Engineer: The target is a tetrapod phosphoinositide phospholipase C, possibly a single domain of it: MELQNGKFLDNGGCGYILKPEFLRNRNSTFNPHNVGRYSKPISLSIRLISGHQLPPSNLSKSNKADPLVQIEIYGVPEDQAKRKSSVIKSNALSPRWDETFSFTVQVPELALIRFCVQDEISLVANDFLGQYTLPLLSLSKGYCTVPLFSKRGGKLEPASLFVYVWYY

The starting minibinder is: FDANKYLVIPVRLESGMIEPGYLTPDGKILVRDFDDNDNDEVLIYDLEQRLIERTPYDKEIYNF

Computed backbone of the complex, before any changes:
């Protein structure tokens, strides 16, 4: 059984994880700058609504973390982007951002999206709190709970983000 | 190394996590990860997904 993030298998479909195996044998002729010619771009909107019980930072004691979320798109070079939310002061329990981020994604079939939650330690330093990376097209449209994982890949229950996803 | 110039492909790590892998023109796949001591490192794979090198992350060499 090929291990996928649970939503791929639960939805009954094969996800994009096949790309690593596919690219292993054919990459010598693959031109990443030409891939966009074969795909229809999408307009993606991510509304970052709130967090829930975000993990403590090693550098911030108790629930005094100052969380922010970085939303990252990976894929073909022109699709790669990073956006940061505002920082919520001293609230890792139920921070509320309610911020919307928009992306144009030229080759969504190759795209990954990453949610990276950080604690702002100073104006120039942030500490990692949790992350989740998945295929862009595996996000369900509508309201979605985003689980968070540690640097070592452990699930950080009950920590999560609450978002609204739309694309066309 | 400028991460914005390379195609990113999904890489499944031994932890089960999916991470971005940066495909270089010379046929390597670079992944930024953390070891068991939370130190930043760069994993370098070949096109057959064999790990060929582990190196400490160095901001002067890598700009992820």
């Amino acid at each position: 059984m090929e291990l996928q993030n649970g939503k791929f298998l639960d939805n009954g479909g094969c996800g994009y994880i096949l790309k690593p195996e596919f690219l292993r044998n054919r990459n010598s002729t693959f031109n990443p700058h030409n891939v966009g010619r074969y795909s229809k771009p999408i307009s993606l909107s991510i509304r970052l609504i709130s967090g829930h019980q975000l993990p403590p930072s090693n550098l911030s004691k108790s629930n005094k973390a100052d969380p922010l979320v970085q939303i990252e798109i990976y894929g073909v070079p022109e699709d790669q982007a990073k956006r940061k939310s505002s920082v919520i002061k001293s609230n890792a329990l139920s921070p509320r951002w309610d911020e919307t981020f928009s992306f144009t994604v030229q080759v969504p079939e190759l795209a990954l999206i990453r949610f990276c939650v950080q604690d702002e330690i100073s104006l120039v330093a942030n500490d990692f709190l949790g992350q989740y990376t998945l295929p862009l097209l595996s996000l369900s449209k509508g309201y979605c709970t985003v689980p968070l994982f540690s640097k070592r890949g452990g699930k950080l229950e009950p920590a999560s983000l609450f978002v609204y996803v739309w694309y066309y | 190394f400028d991460a914005n110039k390379y195609l990113v492909i999904p890489v499944r790590l031994e932890s089960g996590m999916i991470e971005p892998g940066y495909l270089t023109p010379d046929g390597k796949i670079l992944v930024r990860d953390f070891d068991d001591n939370d130190n930043d490192e760069v994993l370098i794979y070949d096109l057959e997904q064999r790990l060929i090198e582990r190196t400490p992350y160095d901001k002067e060499i890598y700009n992820f």

Analyst: Nothing here rests on measurement; structures and outcomes alike are computed.

Engineer: The first mutant changes the binder's phenylalanine 34 to lysine and glutamate 48 to glutamine. Phe34 rests against the target's Lys151, and Glu48 grazes its Arg24. Is predicted binding tighter or looser?

Analyst: Looser, and no reliable pose emerges. Putting a positive charge beside Lys151 could be the trouble, but the two mutations can't be separated.

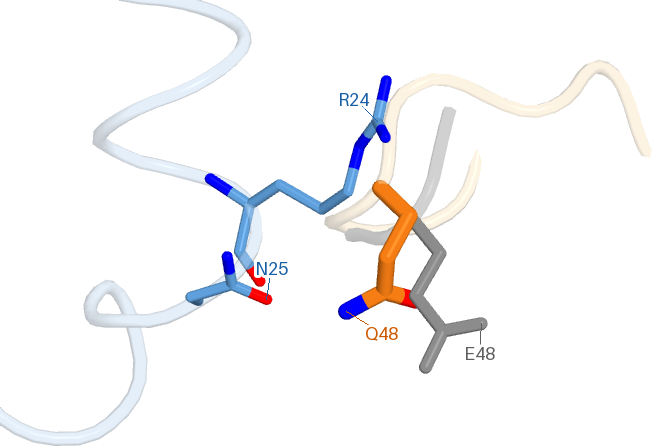
Glutamate 48 to glutamine, overlaid on the parent's pose near the target's Arg24 and Asn25, with the old side chain gray, the new one orange and target residues blue. In every panel, a dashed line is a polar contact in that particular model; the text goes by what most predictions agree on, which may be fewer bonds.

Engineer: Take asparagine 4 to arginine with methionine 17 to alanine. Asn4 brushes the target's Pro77 and Gln80, while Met17 lies against its Phe149 and Gly153. Is that a predicted gain, loss or neutral?

Analyst: A loss, with the binder's placement left uncertain. Alanine probably can't cover the surface methionine does, though the arginine may contribute too.

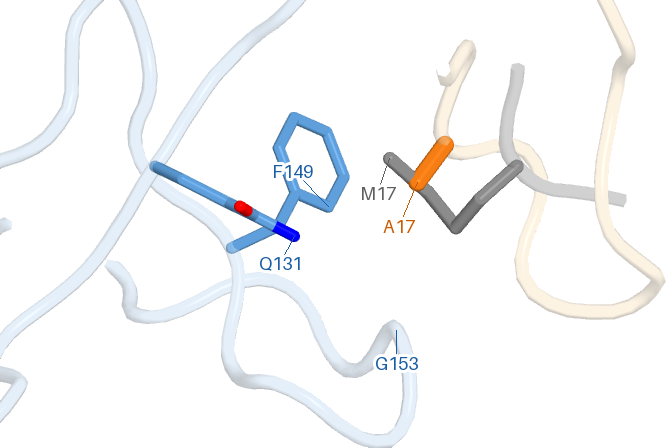
Methionine 17 to alanine, with the target's Gln131, Phe149 and Gly153.

Engineer: What's the likely effect of valine 8 to alanine? Val8, on the binder's first strand, contacts the target's Tyr74 and Gly75 and forms a backbone-to-backbone hydrogen bond with Gly75.

Analyst: A predicted gain, so this becomes the parent. Ala8 keeps all those contacts, and the binder's Asp35 adds a backbone hydrogen bond to the target's Arg152. With the main chains so close, a smaller side chain may fit more comfortably.

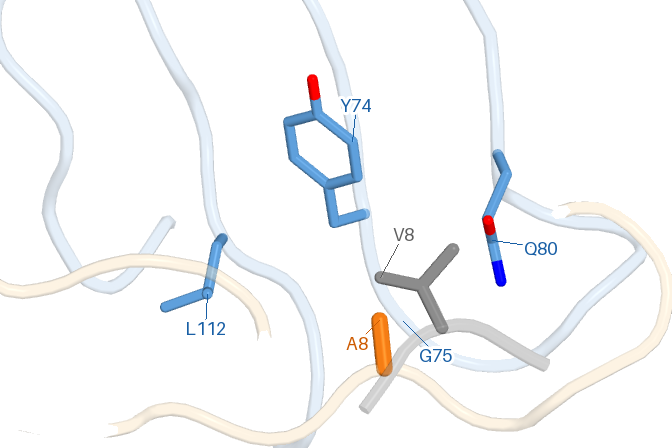
Valine 8 to alanine, with the target's Tyr74, Gly75, Gln80 and Leu112.

Engineer: Next door, the binder's Leu7 nestles against the target's Phe22, Phe30 and Val76. Tighter or looser after leucine 7 to alanine?

Analyst: Looser, by prediction. Ala7 only skims the target's Gly75, Val76 and Pro77. The binder shifts, losing Ala8's contact with Tyr74 and Asp35's bond to Arg152. That hydrophobic patch seems to need leucine's reach.

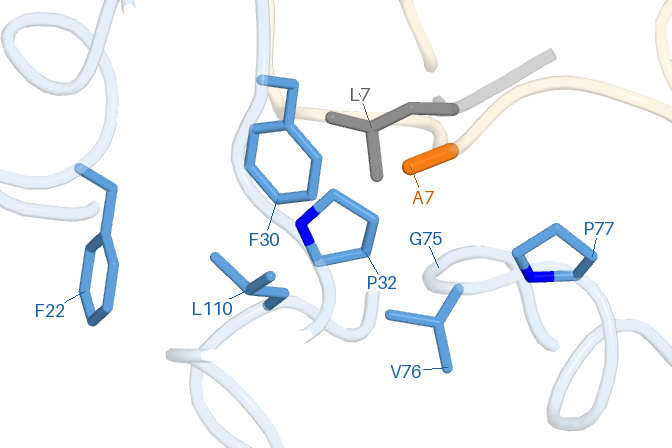
Leucine 7 to alanine, with target residues including Phe22, Phe30 and Val76.

Engineer: Ile29, on the binder's third strand, has no lasting contact with the target. How would you label isoleucine 29 to tryptophan?

Analyst: A computed loss. Trp29 makes no steady contact either, but the pose changes. The binder's Met17 and Asp33 pick up the target's Arg152, and its Ile18 meets Leu112. Meanwhile Met17 leaves Phe149, Glu19 loses its hydrogen bond to the target's Gln131, and the binder's Tyr22 leaves Tyr74. The bulky ring may distort the binder's own fold.

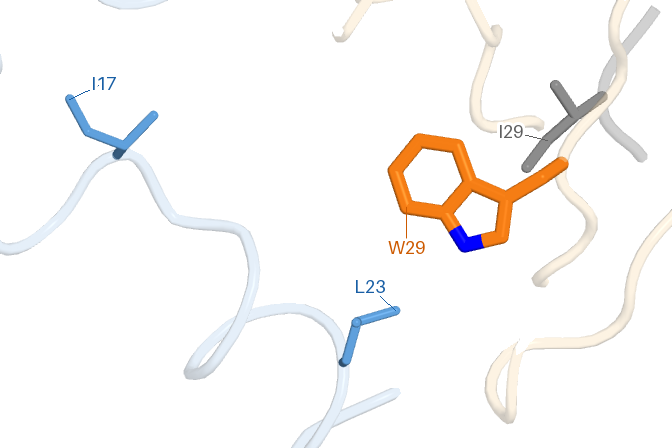
Isoleucine 29 to tryptophan, with the target's Ile17 and Leu23.

Engineer: What should we expect from methionine 17 to histidine plus phenylalanine 34 to glutamate? The old residues sit on the target's Phe149 and Gly153, and on its Lys151, respectively.

Analyst: Likely a loss in binding, with no trustworthy model of the complex. Glutamate could in principle pair with Lys151, but both mutations replace hydrophobic packing with polar groups. Either could be responsible.

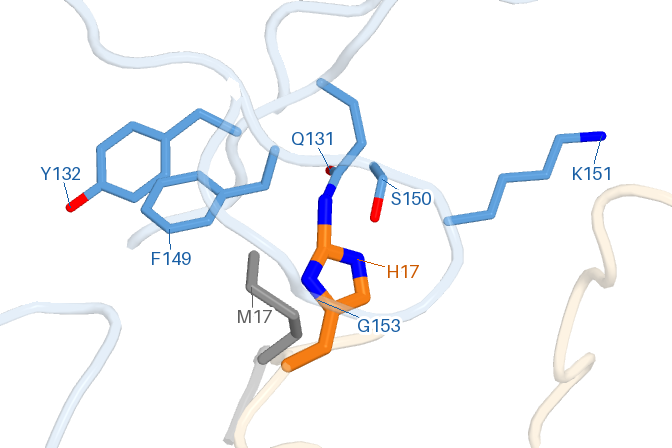
Methionine 17 to histidine, with target residues including Phe149, Lys151 and Gly153.

Engineer: Ile52, on the binder's fifth strand, makes no consistent target contact. Tighter or looser with isoleucine 52 to valine?

Analyst: Neither, really, in the predictions, so the parent stays. Val52 also stays clear of the target. The bond from the binder's Asp35 to Arg152 disappears, which suggests it carries little weight.

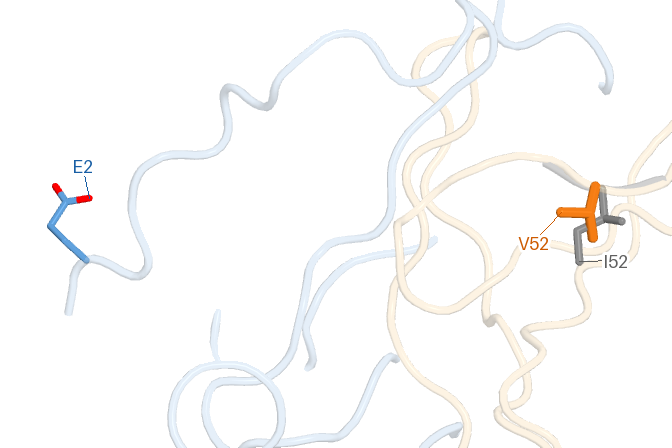
Isoleucine 52 to valine, with the target's Glu2.

Engineer: Now methionine 17 to alanine alone, at the second-strand position that covers the target's Phe149 and Gly153. Gain, loss or neutral?

Analyst: A predicted loss. Ala17 manages only a glancing contact with the target's Lys151, and the binder moves. This isolates the methionine, whose long, flexible, nonpolar chain apparently helps hold the pose.

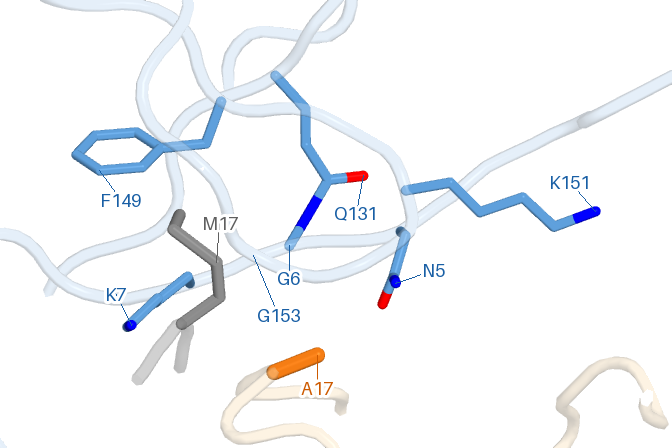
Methionine 17 to alanine, with target residues including Phe149, Lys151 and Gly153.

Engineer: The binder's Ala8 touches the target's Tyr74 and Gly75 and hydrogen-bonds to the Gly75 backbone. What's the likely effect of alanine 8 to glycine?

Analyst: A large loss in predicted binding, without a dependable pose. Glycine removes the methyl group and makes the backbone more flexible, which probably undermines both the packing and the strand.

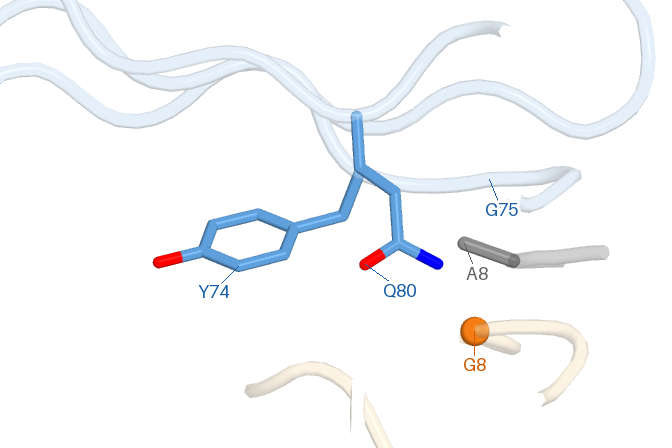
Alanine 8 to glycine, with the target's Tyr74, Gly75 and Gln80.

Engineer: And alanine 8 to leucine, against the same Tyr74 and Gly75? Tighter or looser?

Analyst: Much looser, as modelled, and the binder finds no convincing position. Valine is accommodated here, but leucine reaches farther and may hold the two backbones apart.

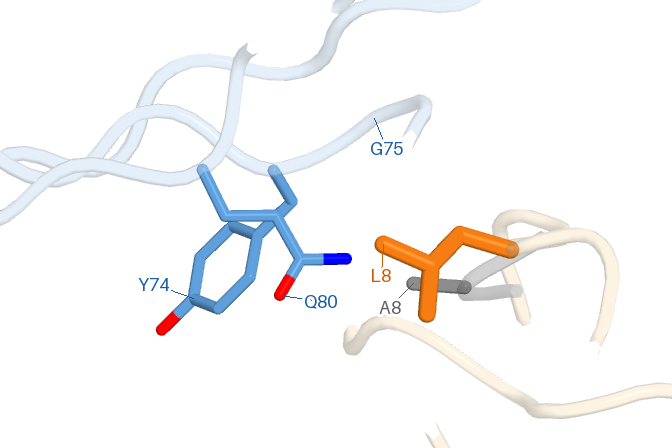
Alanine 8 to leucine, with the target's Tyr74, Gly75 and Gln80.

Engineer: How do you label alanine 8 to histidine, again at the contact with Tyr74 and Gly75?

Analyst: A large predicted loss, with the arrangement unresolved. A ring might stack on tyrosine given room, but this spot appears too cramped.

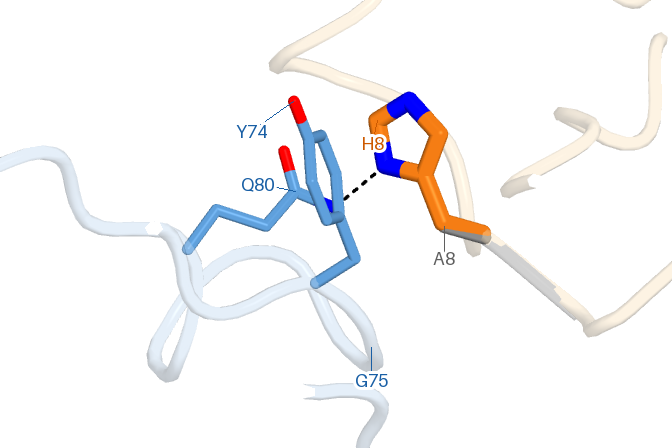
Alanine 8 to histidine, with the target's Tyr74, Gly75 and Gln80.

Engineer: What's expected from asparagine 4 to serine with isoleucine 18 to leucine? Asn4 lightly touches the target's Pro77 and Gln80, and Ile18 just reaches its Leu112 and Thr133.

Analyst: Likely a gain in binding, and both mutations join the parent. Ser4 has the same faint contacts, while the binder's Leu18 settles onto the target's Leu134 and Pro135. Leucine branches farther from the backbone, which may suit that nonpolar surface, though neither mutation can be credited alone.

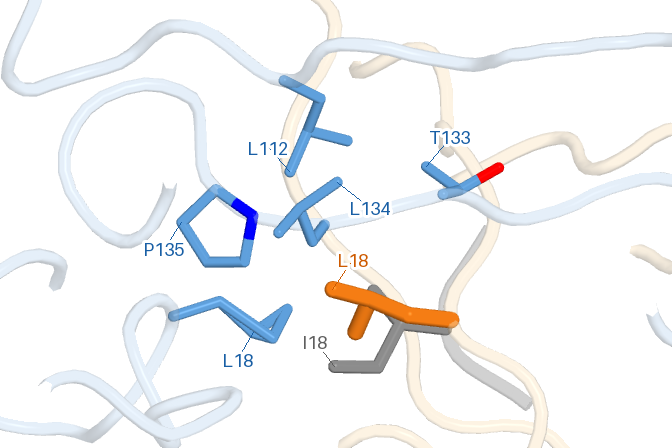
Isoleucine 18 to leucine, with the target's Leu18, Leu112, Thr133, Leu134 and Pro135.

Engineer: With the binder's Leu18 on Leu134 and Pro135, is binding tighter or looser after leucine 18 to tryptophan?

Analyst: Predicted to be about the same, so leucine stays. Trp18 keeps those partners and adds the target's Asn11, Leu112 and Thr133. The binder's Pro10 also reaches Leu110, and its Pro20 reaches Leu112. There seems to be room here, but the contacts don't explain why the extra packing brings no benefit.

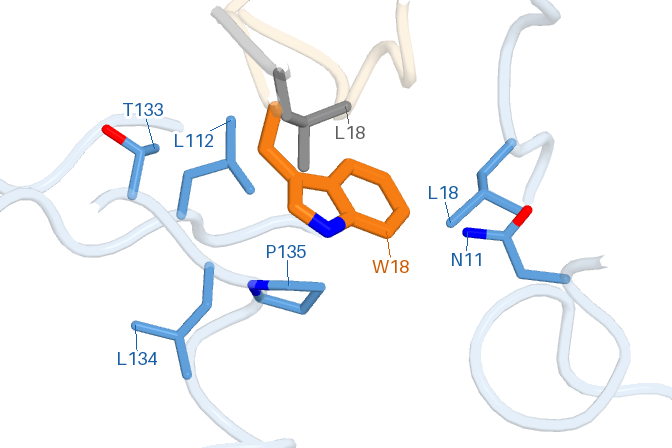
Leucine 18 to tryptophan, with target residues including Asn11, Leu134 and Pro135.

Engineer: Gln49, in a binder loop, grazes the target's Tyr16. Is glutamine 49 to arginine a gain, a loss or neutral?

Analyst: Neutral in the predictions, and it isn't kept. Arg49 finds no stable partner, and although the pose shifts, this position seems peripheral.

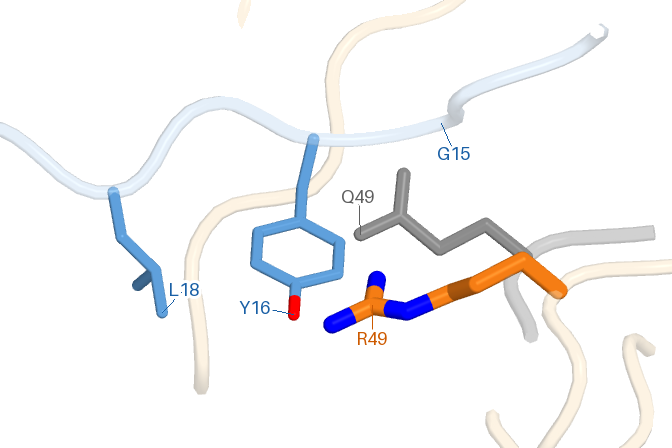
Glutamine 49 to arginine, with the target's Gly15, Tyr16 and Leu18.

Engineer: What's the likely effect of alanine 8 to proline, where the binder meets Tyr74 and bonds to Gly75?

Analyst: A steep drop in predicted binding, leaving no credible pose. Proline has no backbone amide hydrogen and fits strands poorly, so it probably disrupts the pairing with Gly75.

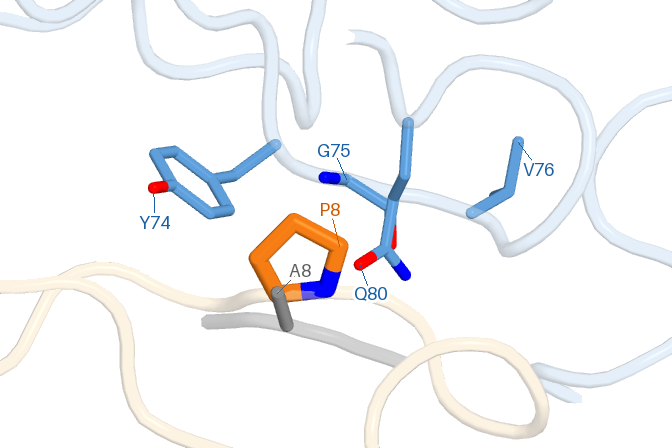
Alanine 8 to proline, overlaid on the parent's pose, with the target's Tyr74, Gly75, Val76 and Gln80.

Engineer: Consider proline 10 to leucine with phenylalanine 34 to alanine. Pro10 sits against the target's Leu18 and Leu112, and Phe34 against its Lys151. Tighter or looser?

Analyst: Far looser, by prediction, and the complex can't be modelled with confidence. Leucine may crowd proline's compact seat, while alanine removes the ring lying along Lys151. Every mutant that replaces Phe34 fares worse, but each carries a second mutation, so its role remains an inference.

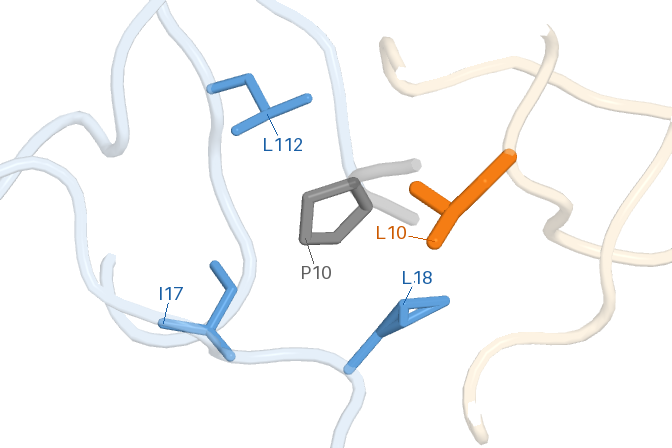
Proline 10 to leucine, overlaid on the parent's pose, with the target's Ile17, Leu18 and Leu112.

Engineer: The binder's loop residue Asp36 has a backbone hydrogen bond with the target's Arg152. Which label fits aspartate 36 to glutamine?

Analyst: Neutral, as computed, so the parent is unchanged. Gln36 preserves the bond despite a shift in pose. Because the bond involves backbone, the side chain's charge may matter little.

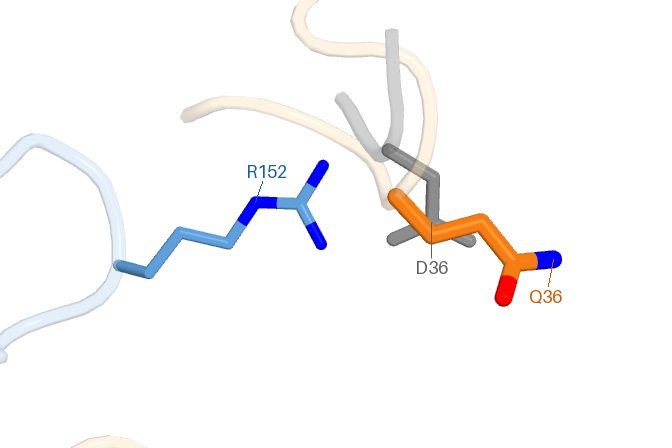
Aspartate 36 to glutamine, with the target's Arg152.

Engineer: Tyr22, on the binder's second strand, leans on the target's Tyr74. What's the likely effect of tyrosine 22 to phenylalanine?

Analyst: A large predicted gain, making this the parent. The binder's Phe22 still meets Tyr74, and backbone hydrogen bonds appear from its Asp38 to the target's Lys151 and from its Phe64 to Lys82. Only a hydroxyl is removed. Perhaps that group is costly to bury, and the binder seats better without it.

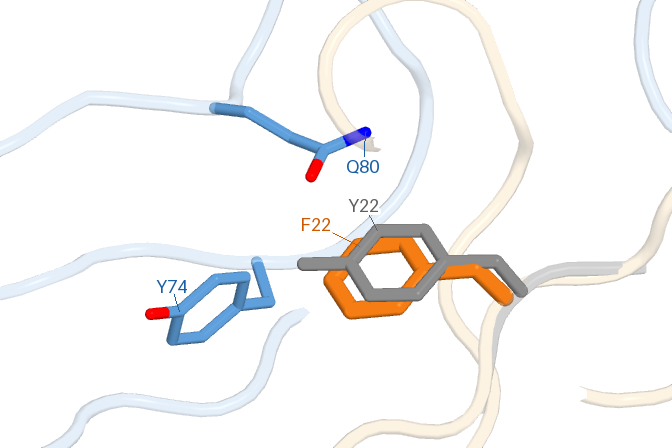
Tyrosine 22 to phenylalanine, with the target's Tyr74 and Gln80.

Engineer: Which design comes out best overall?

Analyst: That one, carrying asparagine 4 to serine, valine 8 to alanine, isoleucine 18 to leucine and tyrosine 22 to phenylalanine. It is predicted to bind far better than the start, with a confidently modelled interface.

Its sequence is: FDASKYLAIPVRLESGMLEPGFLTPDGKILVRDFDDNDNDEVLIYDLEQRLIERTPYDKEIYNF

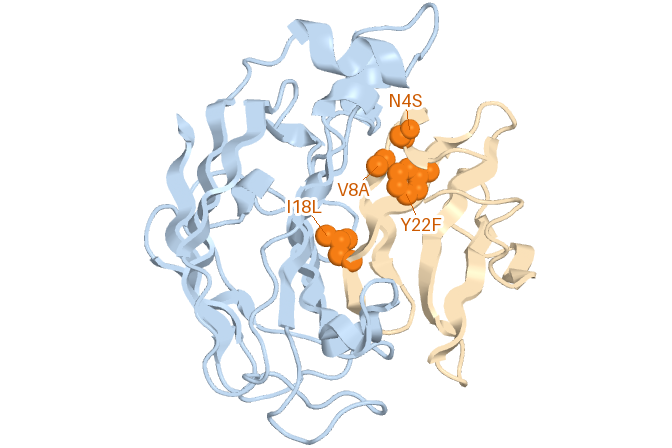
The final complex, with the target pale blue, the binder pale orange and the side chains that differ from the start as orange spheres.

Engineer: So what does this target want from a binder?

Analyst: The predictions favor a strand bonded to the backbone of the target's Gly75, with a small side chain at binder position 8. Alanine does best there, ahead of valine. Around it they favor nonpolar packing: the binder's Leu7 on the target's Val76, Met17 across Phe149 and Gly153, and Phe22, without a hydroxyl, on Tyr74. At binder position 18, leucine or tryptophan serves against the target's Pro135.

The binder's Pro10 on Leu112 and Phe34 on Phe128 and Lys151 look worth keeping, though neither is tested alone. Polar contacts complete the modelled interface, including the binder's Glu19 with the target's Gln131 and a salt bridge from its Asp38 to Arg152.

The predictions argue against glycine, proline, leucine or histidine at position 8, against trimming Leu7 or Met17 to alanine, and against tryptophan at position 29, even though that side chain makes no steady contact with the target.